Biochemist: The target is the CdaR GGDEF-like domain-containing protein from Runella, possibly just one domain of it: MERFITKHYGDVLFLTAPASVFYFDDPNFLKAVKKTIQREKITDIYLVGEVSCCFVKYALRNETQTGLRCESEIQELISKTDTAFSLTEKLLKKQLYEMSCQSIFGKEIEEGKLRIHTLLTSKHDDFITPIYSEFLQRIQLAVAQTDNLDDTSRMLTLYCAESMA

The starting design is an 81-residue minibinder: GRRRIREVRTYERRLRRRGRPVTLTITVTTYDDDDDDDVIVRATFTYPDGRKISHLAISRDYLEILRTLENIYRLYRYDPR

Predicted structure:
């Protein structure tokens, strides 16, 4: 994942959190992200879910670890039929939905100034797959522009810290 | 609304990543507001040609911040060559 993002571009900016679970419902978090987008002139946001995430594996095994927020978020989504792939996809779609509900992102996406991408990755299988949802279809005009990045593209990648280790 | 910064701490180290000399700069920002316990961590790796790779972590959960710092540091400190 990191190599894909870094091989083409100059400066690179990641925003990281355990299991890629972010606080899109927190006004202070949103202010910090908005300030970053404006200061760095970000045009593209990548939400990345990593299938090999340890918190996903722990949840599938009914194991308790640290009580971090990401653990409770995963428990709200998990079902008995989930695999690492399906659970990671569920979590990623939930994060996209929560992000898209915020007015500071929705307007810029609608105006075409900001594009949101969702990616599912597996570092062990070395693949990257875009993820689409029914909600994403409703804002497809702004998001469907996934043309090859060019020199004017400025990326912010929301990524799992553990997946980089 | 403005957030009043309580403290900014900066740490700097020279490291190697994939054989390249890299400067790691870690900045930790906390805020001086009764209802604002967020911590912002910025870890920037600067290469000899001036290129930068930055990682941000923003959380009010102290354990999340510590775990994220540890993972960022391990990734870059123990990447020989």
């Amino acid at each position: 994942m990191e190599r894909f993002i870094t091989k083409h571009y100059g400066d690179v900016l990641f925003l990281t959190a355990p299991a890629s679970v972010f606080y899109f419902d927190d006004p202070n978090f949103l202010k910090a992200v908005k300030k970053t987008i404006q200061r760095e002139k970000i045009t593209d946001i990548y939400l990345v879910g990593e299938v090999s995430c340890c918190f996903v594996k722990y949840a599938l095994r009914n194991e308790t670890q640290t009580g971090l927020r990401c653990e409770s978020e995963i428990q709200e989504l998990i079902s008995k039929t989930d695999t690492a792939f399906s659970l990671t996809e569920k979590l990623l779609k939930k994060q996209l939905y929560e992000m898209s509900c915020q007015s500071i992102f929705g307007k810029e996406i609608e105006e075409g100034k900001l594009r949101i991408h969702t990616l599912l990755t597996s570092k062990h299988d070395d693949f990257i797959t875009p993820i689409y949802s029914e909600f994403l279809q409703r804002i497809q005009l702004a998001v469907a522009q996934t043309d090859n990045l060019d020199d004017t593209s400025r990326m912010l990648t929301l990524y799992c810290a553990e997946s980089m280790a | 609304g403005r957030r009043r910064i309580r403290e900014v701490r900066t740490y700097e180290r020279r490291l190697r990543r994939r054989g390249r000399p890299v400067t790691l700069t870690i900045t930790v920002t906390t805020y001086d507001d009764d209802d604002d316990d967020d911590v912002i961590v910025r870890a920037t790796f600067t290469y000899p040609d001036g290129r930068k790779i930055s990682h941000l972590a923003i959380s009010r959960d102290y354990l999340e911040i510590l775990r994220t710092l540890e993972n960022i540091y391990r990734l870059y400190r123990y990447d020989p060559r």

Where do they meet?

Structural biologist: Every structure and outcome here is computed, and none is measured. The binder's fourth strand pairs with the target strand running from V12 to T16. Beside it, the binder's helix lies against target P18, Y23, F55 and the C-terminal residues.

Biochemist: What does the binder swap L75->K do?

Structural biologist: The calculation sees little difference, so the starting design stays. This helix position trades packing against target M164 for a salt bridge to target E2, perhaps an even exchange.

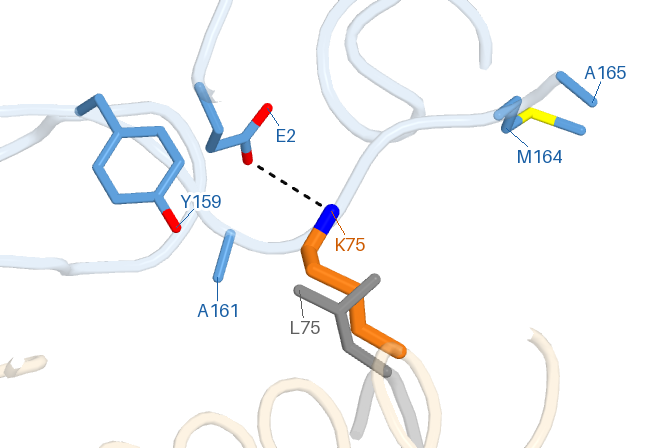
L75->K near target E2 and M164, with the old side chain gray, the new one orange and target residues blue. Dashes in these pictures mark polar contacts in a single prediction; the discussion ignores those that don't recur across predictions.

Biochemist: And G1->Q/S54->I?

Structural biologist: No real change is expected, and neither is kept. The binder's first residue loses a marginal contact with target K31. I54 retains the backbone hydrogen bonds to target V12 and F14 and adds packing on L13, but binder I53 loses its contact with V12.

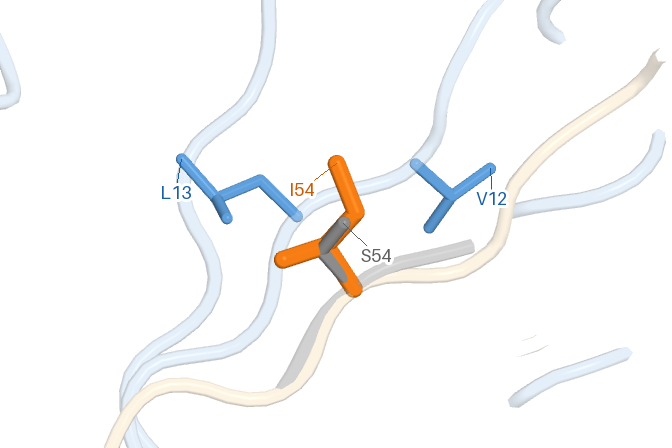
S54->I beside target V12 and L13.

Biochemist: How about D36->L/A57->L?

Structural biologist: That design is disfavored by the calculation. Loop residue L36 only grazes target N28 and A32, and strand residue L57 only grazes T16, so the added grease finds little to cover. Binder R51 also loses hydrogen bonds to the target's T6 and G10 backbone.

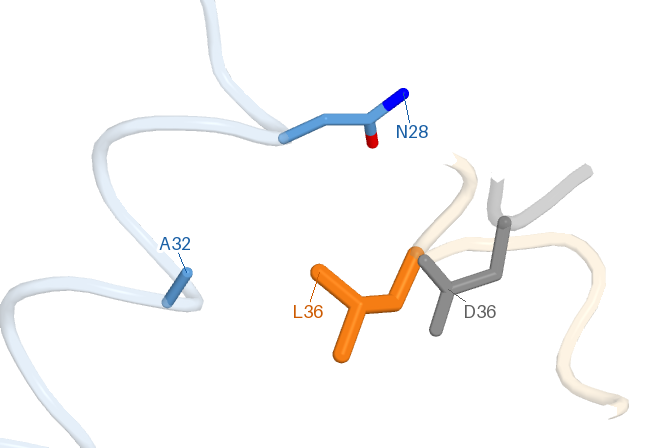
D36->L near target N28 and A32, with the old binder laid onto the new pose.

Biochemist: What about R3->Y/R17->K?

Structural biologist: They are expected to hurt. Binder loop position 3 gives up its hydrogen bond to target N28 and rests against K31 and K35 instead. On the first strand, K17 keeps the positive charge but loses arginine's salt bridge to target E2. Either swap could be responsible.

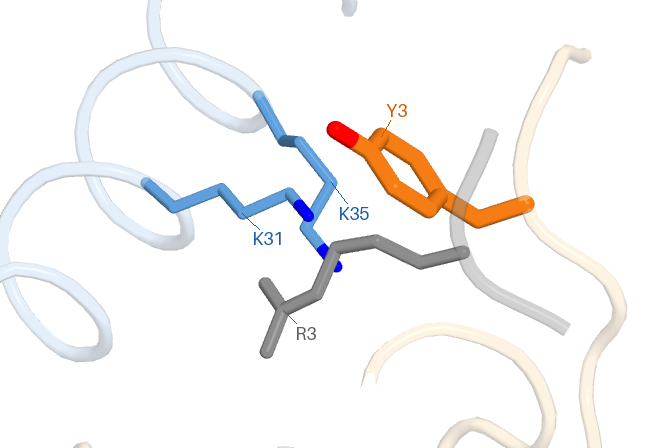
R3->Y near target K31 and K35, with the old binder laid onto the new pose.

Biochemist: What happens with E64->F?

Structural biologist: The calculation strongly disfavors it and cannot place the binder reliably. In the helix, E64 lies against target P18 and Y23 and hydrogen-bonds to Y23. Phenylalanine cannot make that bond and may be too bulky.

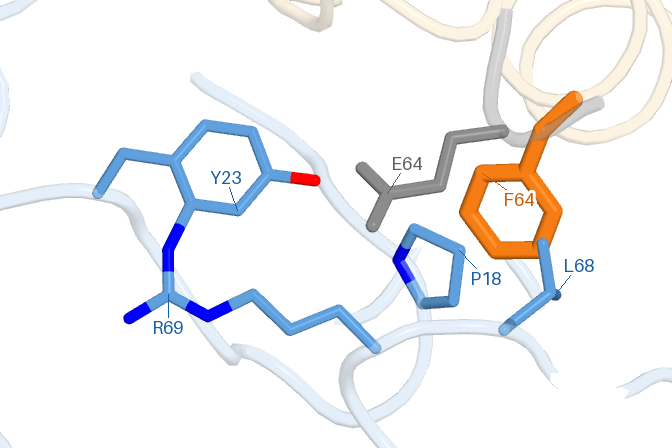
E64->F near target P18 and Y23, laid onto the earlier pose.

Biochemist: And R67->P?

Structural biologist: It is expected to hurt badly, and no dependable complex emerges. Binder R67 packs against target F55 and pairs with E162. Proline removes that reach and charge, and probably distorts the helix.

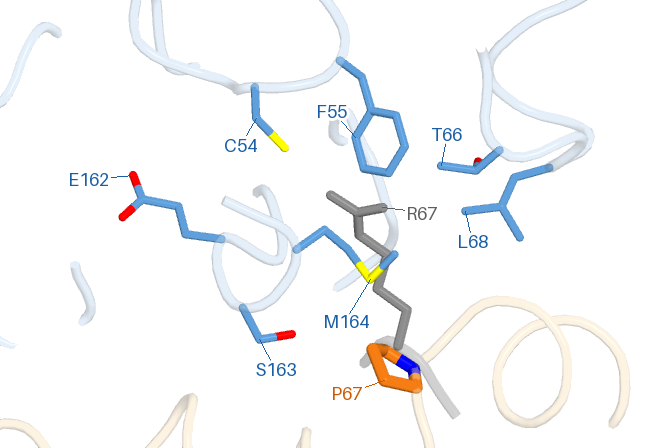
R67->P near target F55 and E162.

Biochemist: How does G50->N/Y76->K fare?

Structural biologist: It is heavily disfavored, with the binder's placement uncertain. G50, on the pairing strand, only brushes target D11, and helix residue Y76 has no lasting target contact. The contacts don't explain this, though the binder's own fold might suffer.

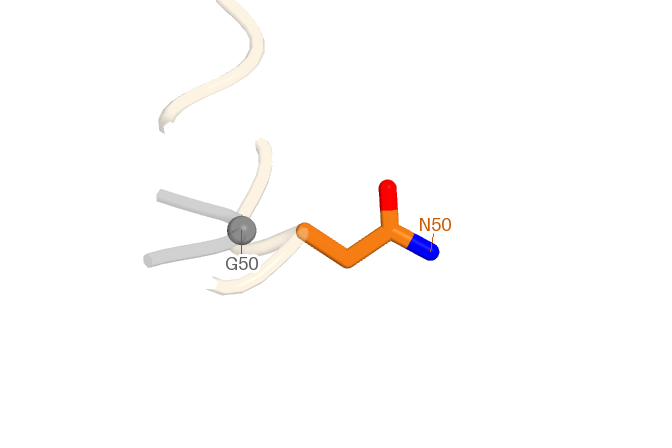
G50->N laid onto the earlier pose, with no target residue close enough to draw.

Biochemist: What about R17->K/D38->E?

Structural biologist: The calculation disfavors this pair. K17 again lacks the bridge to target E2. Loop residue E38 gains packing on target N28 but still sits near the like charge of D26. Both designs containing K17 suffer, which casts suspicion on it without isolating it.

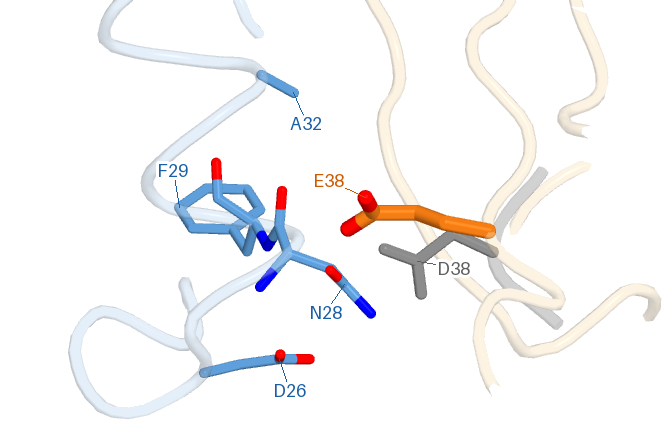
D38->E near target D26 and N28.

Biochemist: And S59->A?

Structural biologist: Expect it to hurt greatly, with no trustworthy arrangement of the chains. S59, at the end of the pairing strand, hardly meets target Y23, so the contacts offer no explanation. Its hydroxyl may support the binder's local shape.

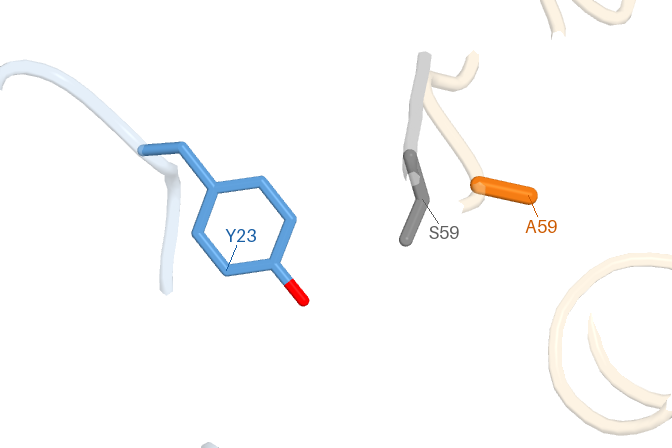
S59->A near target Y23, laid onto the earlier pose.

Biochemist: What does R51->Q do?

Structural biologist: It is disfavored by the calculation. From the pairing strand, arginine hydrogen-bonds to the target backbone at T6, Y9 and G10, and packs against T6 and G10. Glutamine keeps only the G10 bond, probably because it is shorter and has fewer donors.

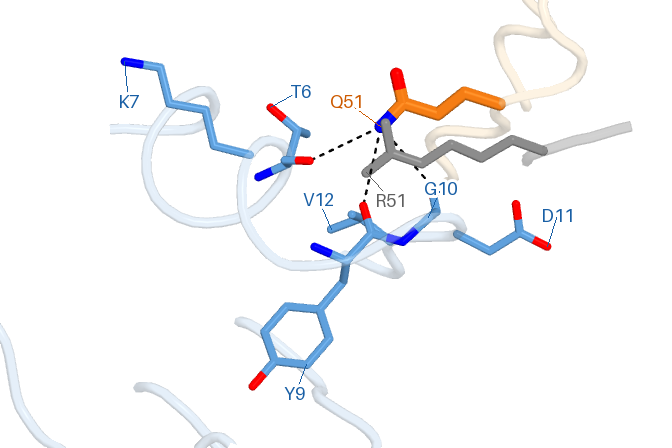
R51->Q beside target T6, Y9 and G10.

Biochemist: How about K52->R/E64->D?

Structural biologist: These are expected to hurt severely, leaving no credible binding mode. Binder K52 makes backbone hydrogen bonds with target D11 and V12, which arginine should also manage. Aspartate keeps E64's charge but may fall short of target Y23, making it the likelier cause.

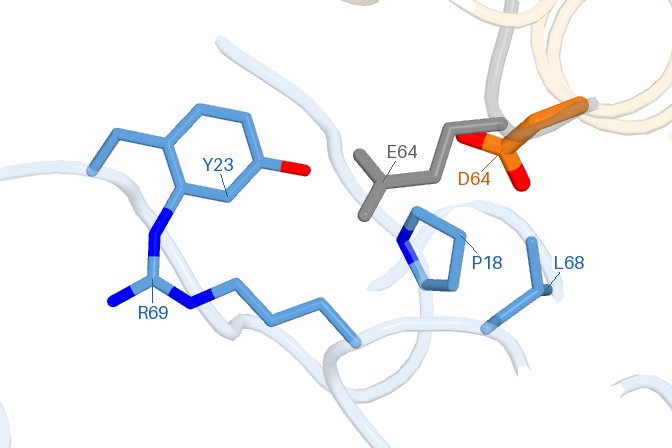
E64->D near target P18 and Y23, laid onto the earlier pose.

Biochemist: And K52->R/R67->Y?

Structural biologist: The calculation favors this design, making it the best design so far, and both swaps carry forward. R52 keeps the backbone bonds and adds packing and a salt bridge with target D11. Y67 gives up the bridge to target E162 but nestles among P18, F55, L68, A161 and E162, a largely nonpolar patch that seems suited to a ring. The credit can't be divided, though R52's presence here further implicates D64 in the previous design.

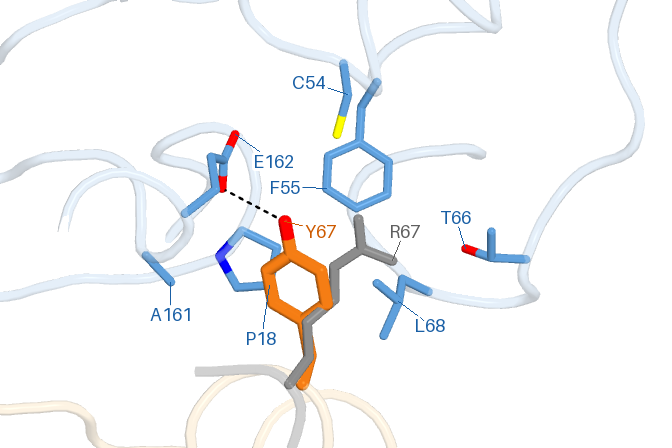
R67->Y among target P18, F55, L68, A161 and E162.

Biochemist: On that background, what does G50->N/S54->V do?

Structural biologist: It is expected neither to help nor to hurt, so the best design so far stands. N50 makes no lasting target contact. V54, like isoleucine earlier, keeps the strand pairing and touches target L13, while binder R42 loses its bridge to target E40. Tolerance of N50 here hints that Y76->K caused the earlier trouble, although the background differs.

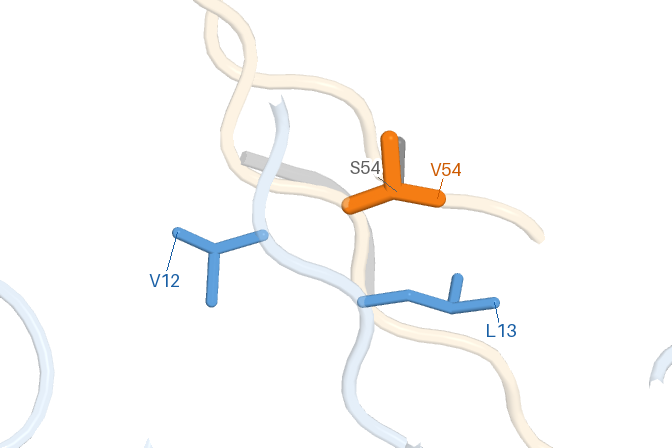
S54->V beside target V12 and L13.

Biochemist: What about H55->Y/R81->Q?

Structural biologist: This pair is expected to help, and both join the best design so far. On the pairing strand, Y55 retains histidine's packing against target F14 and M164 and extends to E2, adding packing and a hydrogen bond. The binder's terminal residue has no stable target contact either way, so tyrosine is the more plausible contributor, though it isn't tested alone.

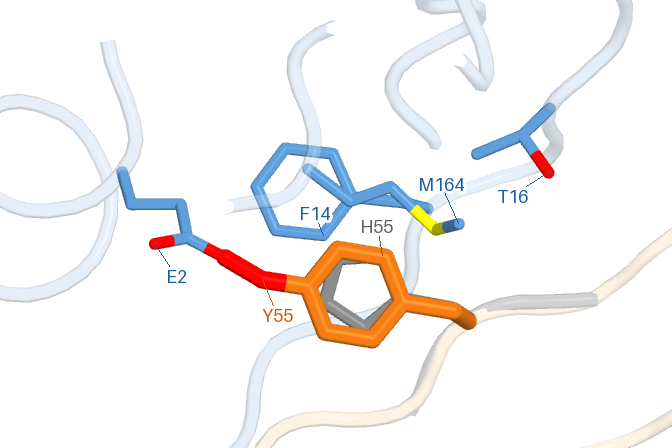
H55->Y among target E2, F14, T16 and M164.

Biochemist: And D79->N?

Structural biologist: It is favored by the calculation and carried forward. Neither residue at this binder tail position holds on to the target, so any effect appears indirect. Elsewhere, binder R18 gains a hydrogen bond to the target's S163 backbone, I53 packs against target E2, and Y55 against T16. Removing a negative charge may suit this acidic site, but that is conjecture.

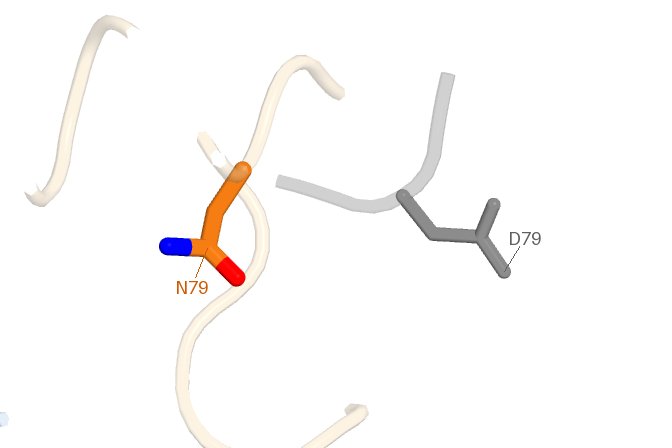
D79->N with the old binder laid onto the new pose and no target residue close enough to draw.

Biochemist: How does R3->L/L75->K fare?

Structural biologist: The calculation disfavors it against the best design so far. Position 3, by now without a stable contact, gains packing on target K31. K75 keeps leucine's contacts with target M164 and A165, bonds to the M164 backbone and bridges to E2. However, binder R17 and R18 both lose their bridges to E2, so lysine may be displacing them. L75->K alone was neutral earlier, so the cost could come from L3 or the changed background.

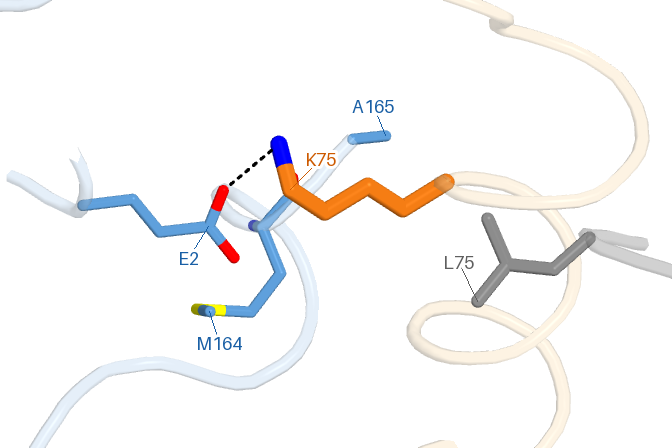
L75->K near target E2, M164 and A165, with the old binder laid onto the new pose.

Biochemist: Which design comes out best overall?

Structural biologist: The one carrying K52->R/H55->Y/R67->Y/D79->N/R81->Q. It is strongly favored over the start, and its interface is confidently predicted: GRRRIREVRTYERRLRRRGRPVTLTITVTTYDDDDDDDVIVRATFTYPDGRRISYLAISRDYLEILYTLENIYRLYRYNPQ

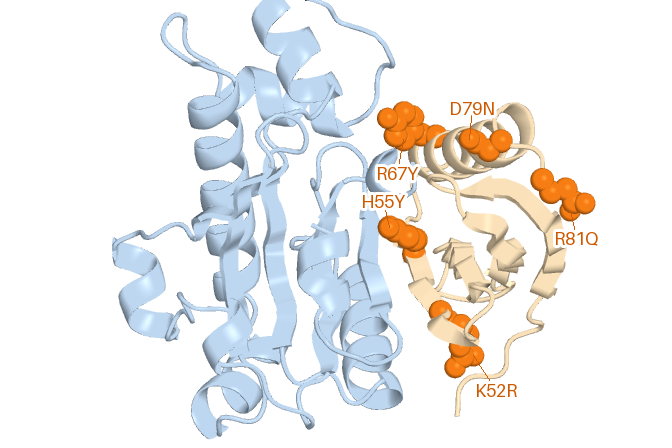
The final complex, with the target pale blue, the binder pale orange and side chains that differ from the start as orange spheres.

Biochemist: So what does this target want from a binder?

Structural biologist: The predictions favor a strand paired along target V12 to T16, with nonpolar binder I53, L56 and I58 covering target V12 to L15, F29 and A32. They favor arginine at binder 51 for the target backbone around T6, and at 17 and 18 for target E2. Binder E64 seems to need its length and hydrogen bonding for target Y23. The favored swaps put arginine at 52 against target D11, tyrosine at 55 between target F14, M164 and E2, and tyrosine at 67 against target P18 and F55, though each arrived with a partner swap. Neutral asparagine is preferred to aspartate at binder 79.

The predictions argue against proline at binder 67, phenylalanine at 64, glutamine at 51 and alanine at 59. Less certainly, they discourage aspartate at 64 and lysine at 17 or 76. Extra nonpolar bulk at 54 brings no evident gain, and a new salt bridge to target E2 may simply come at the expense of those already there.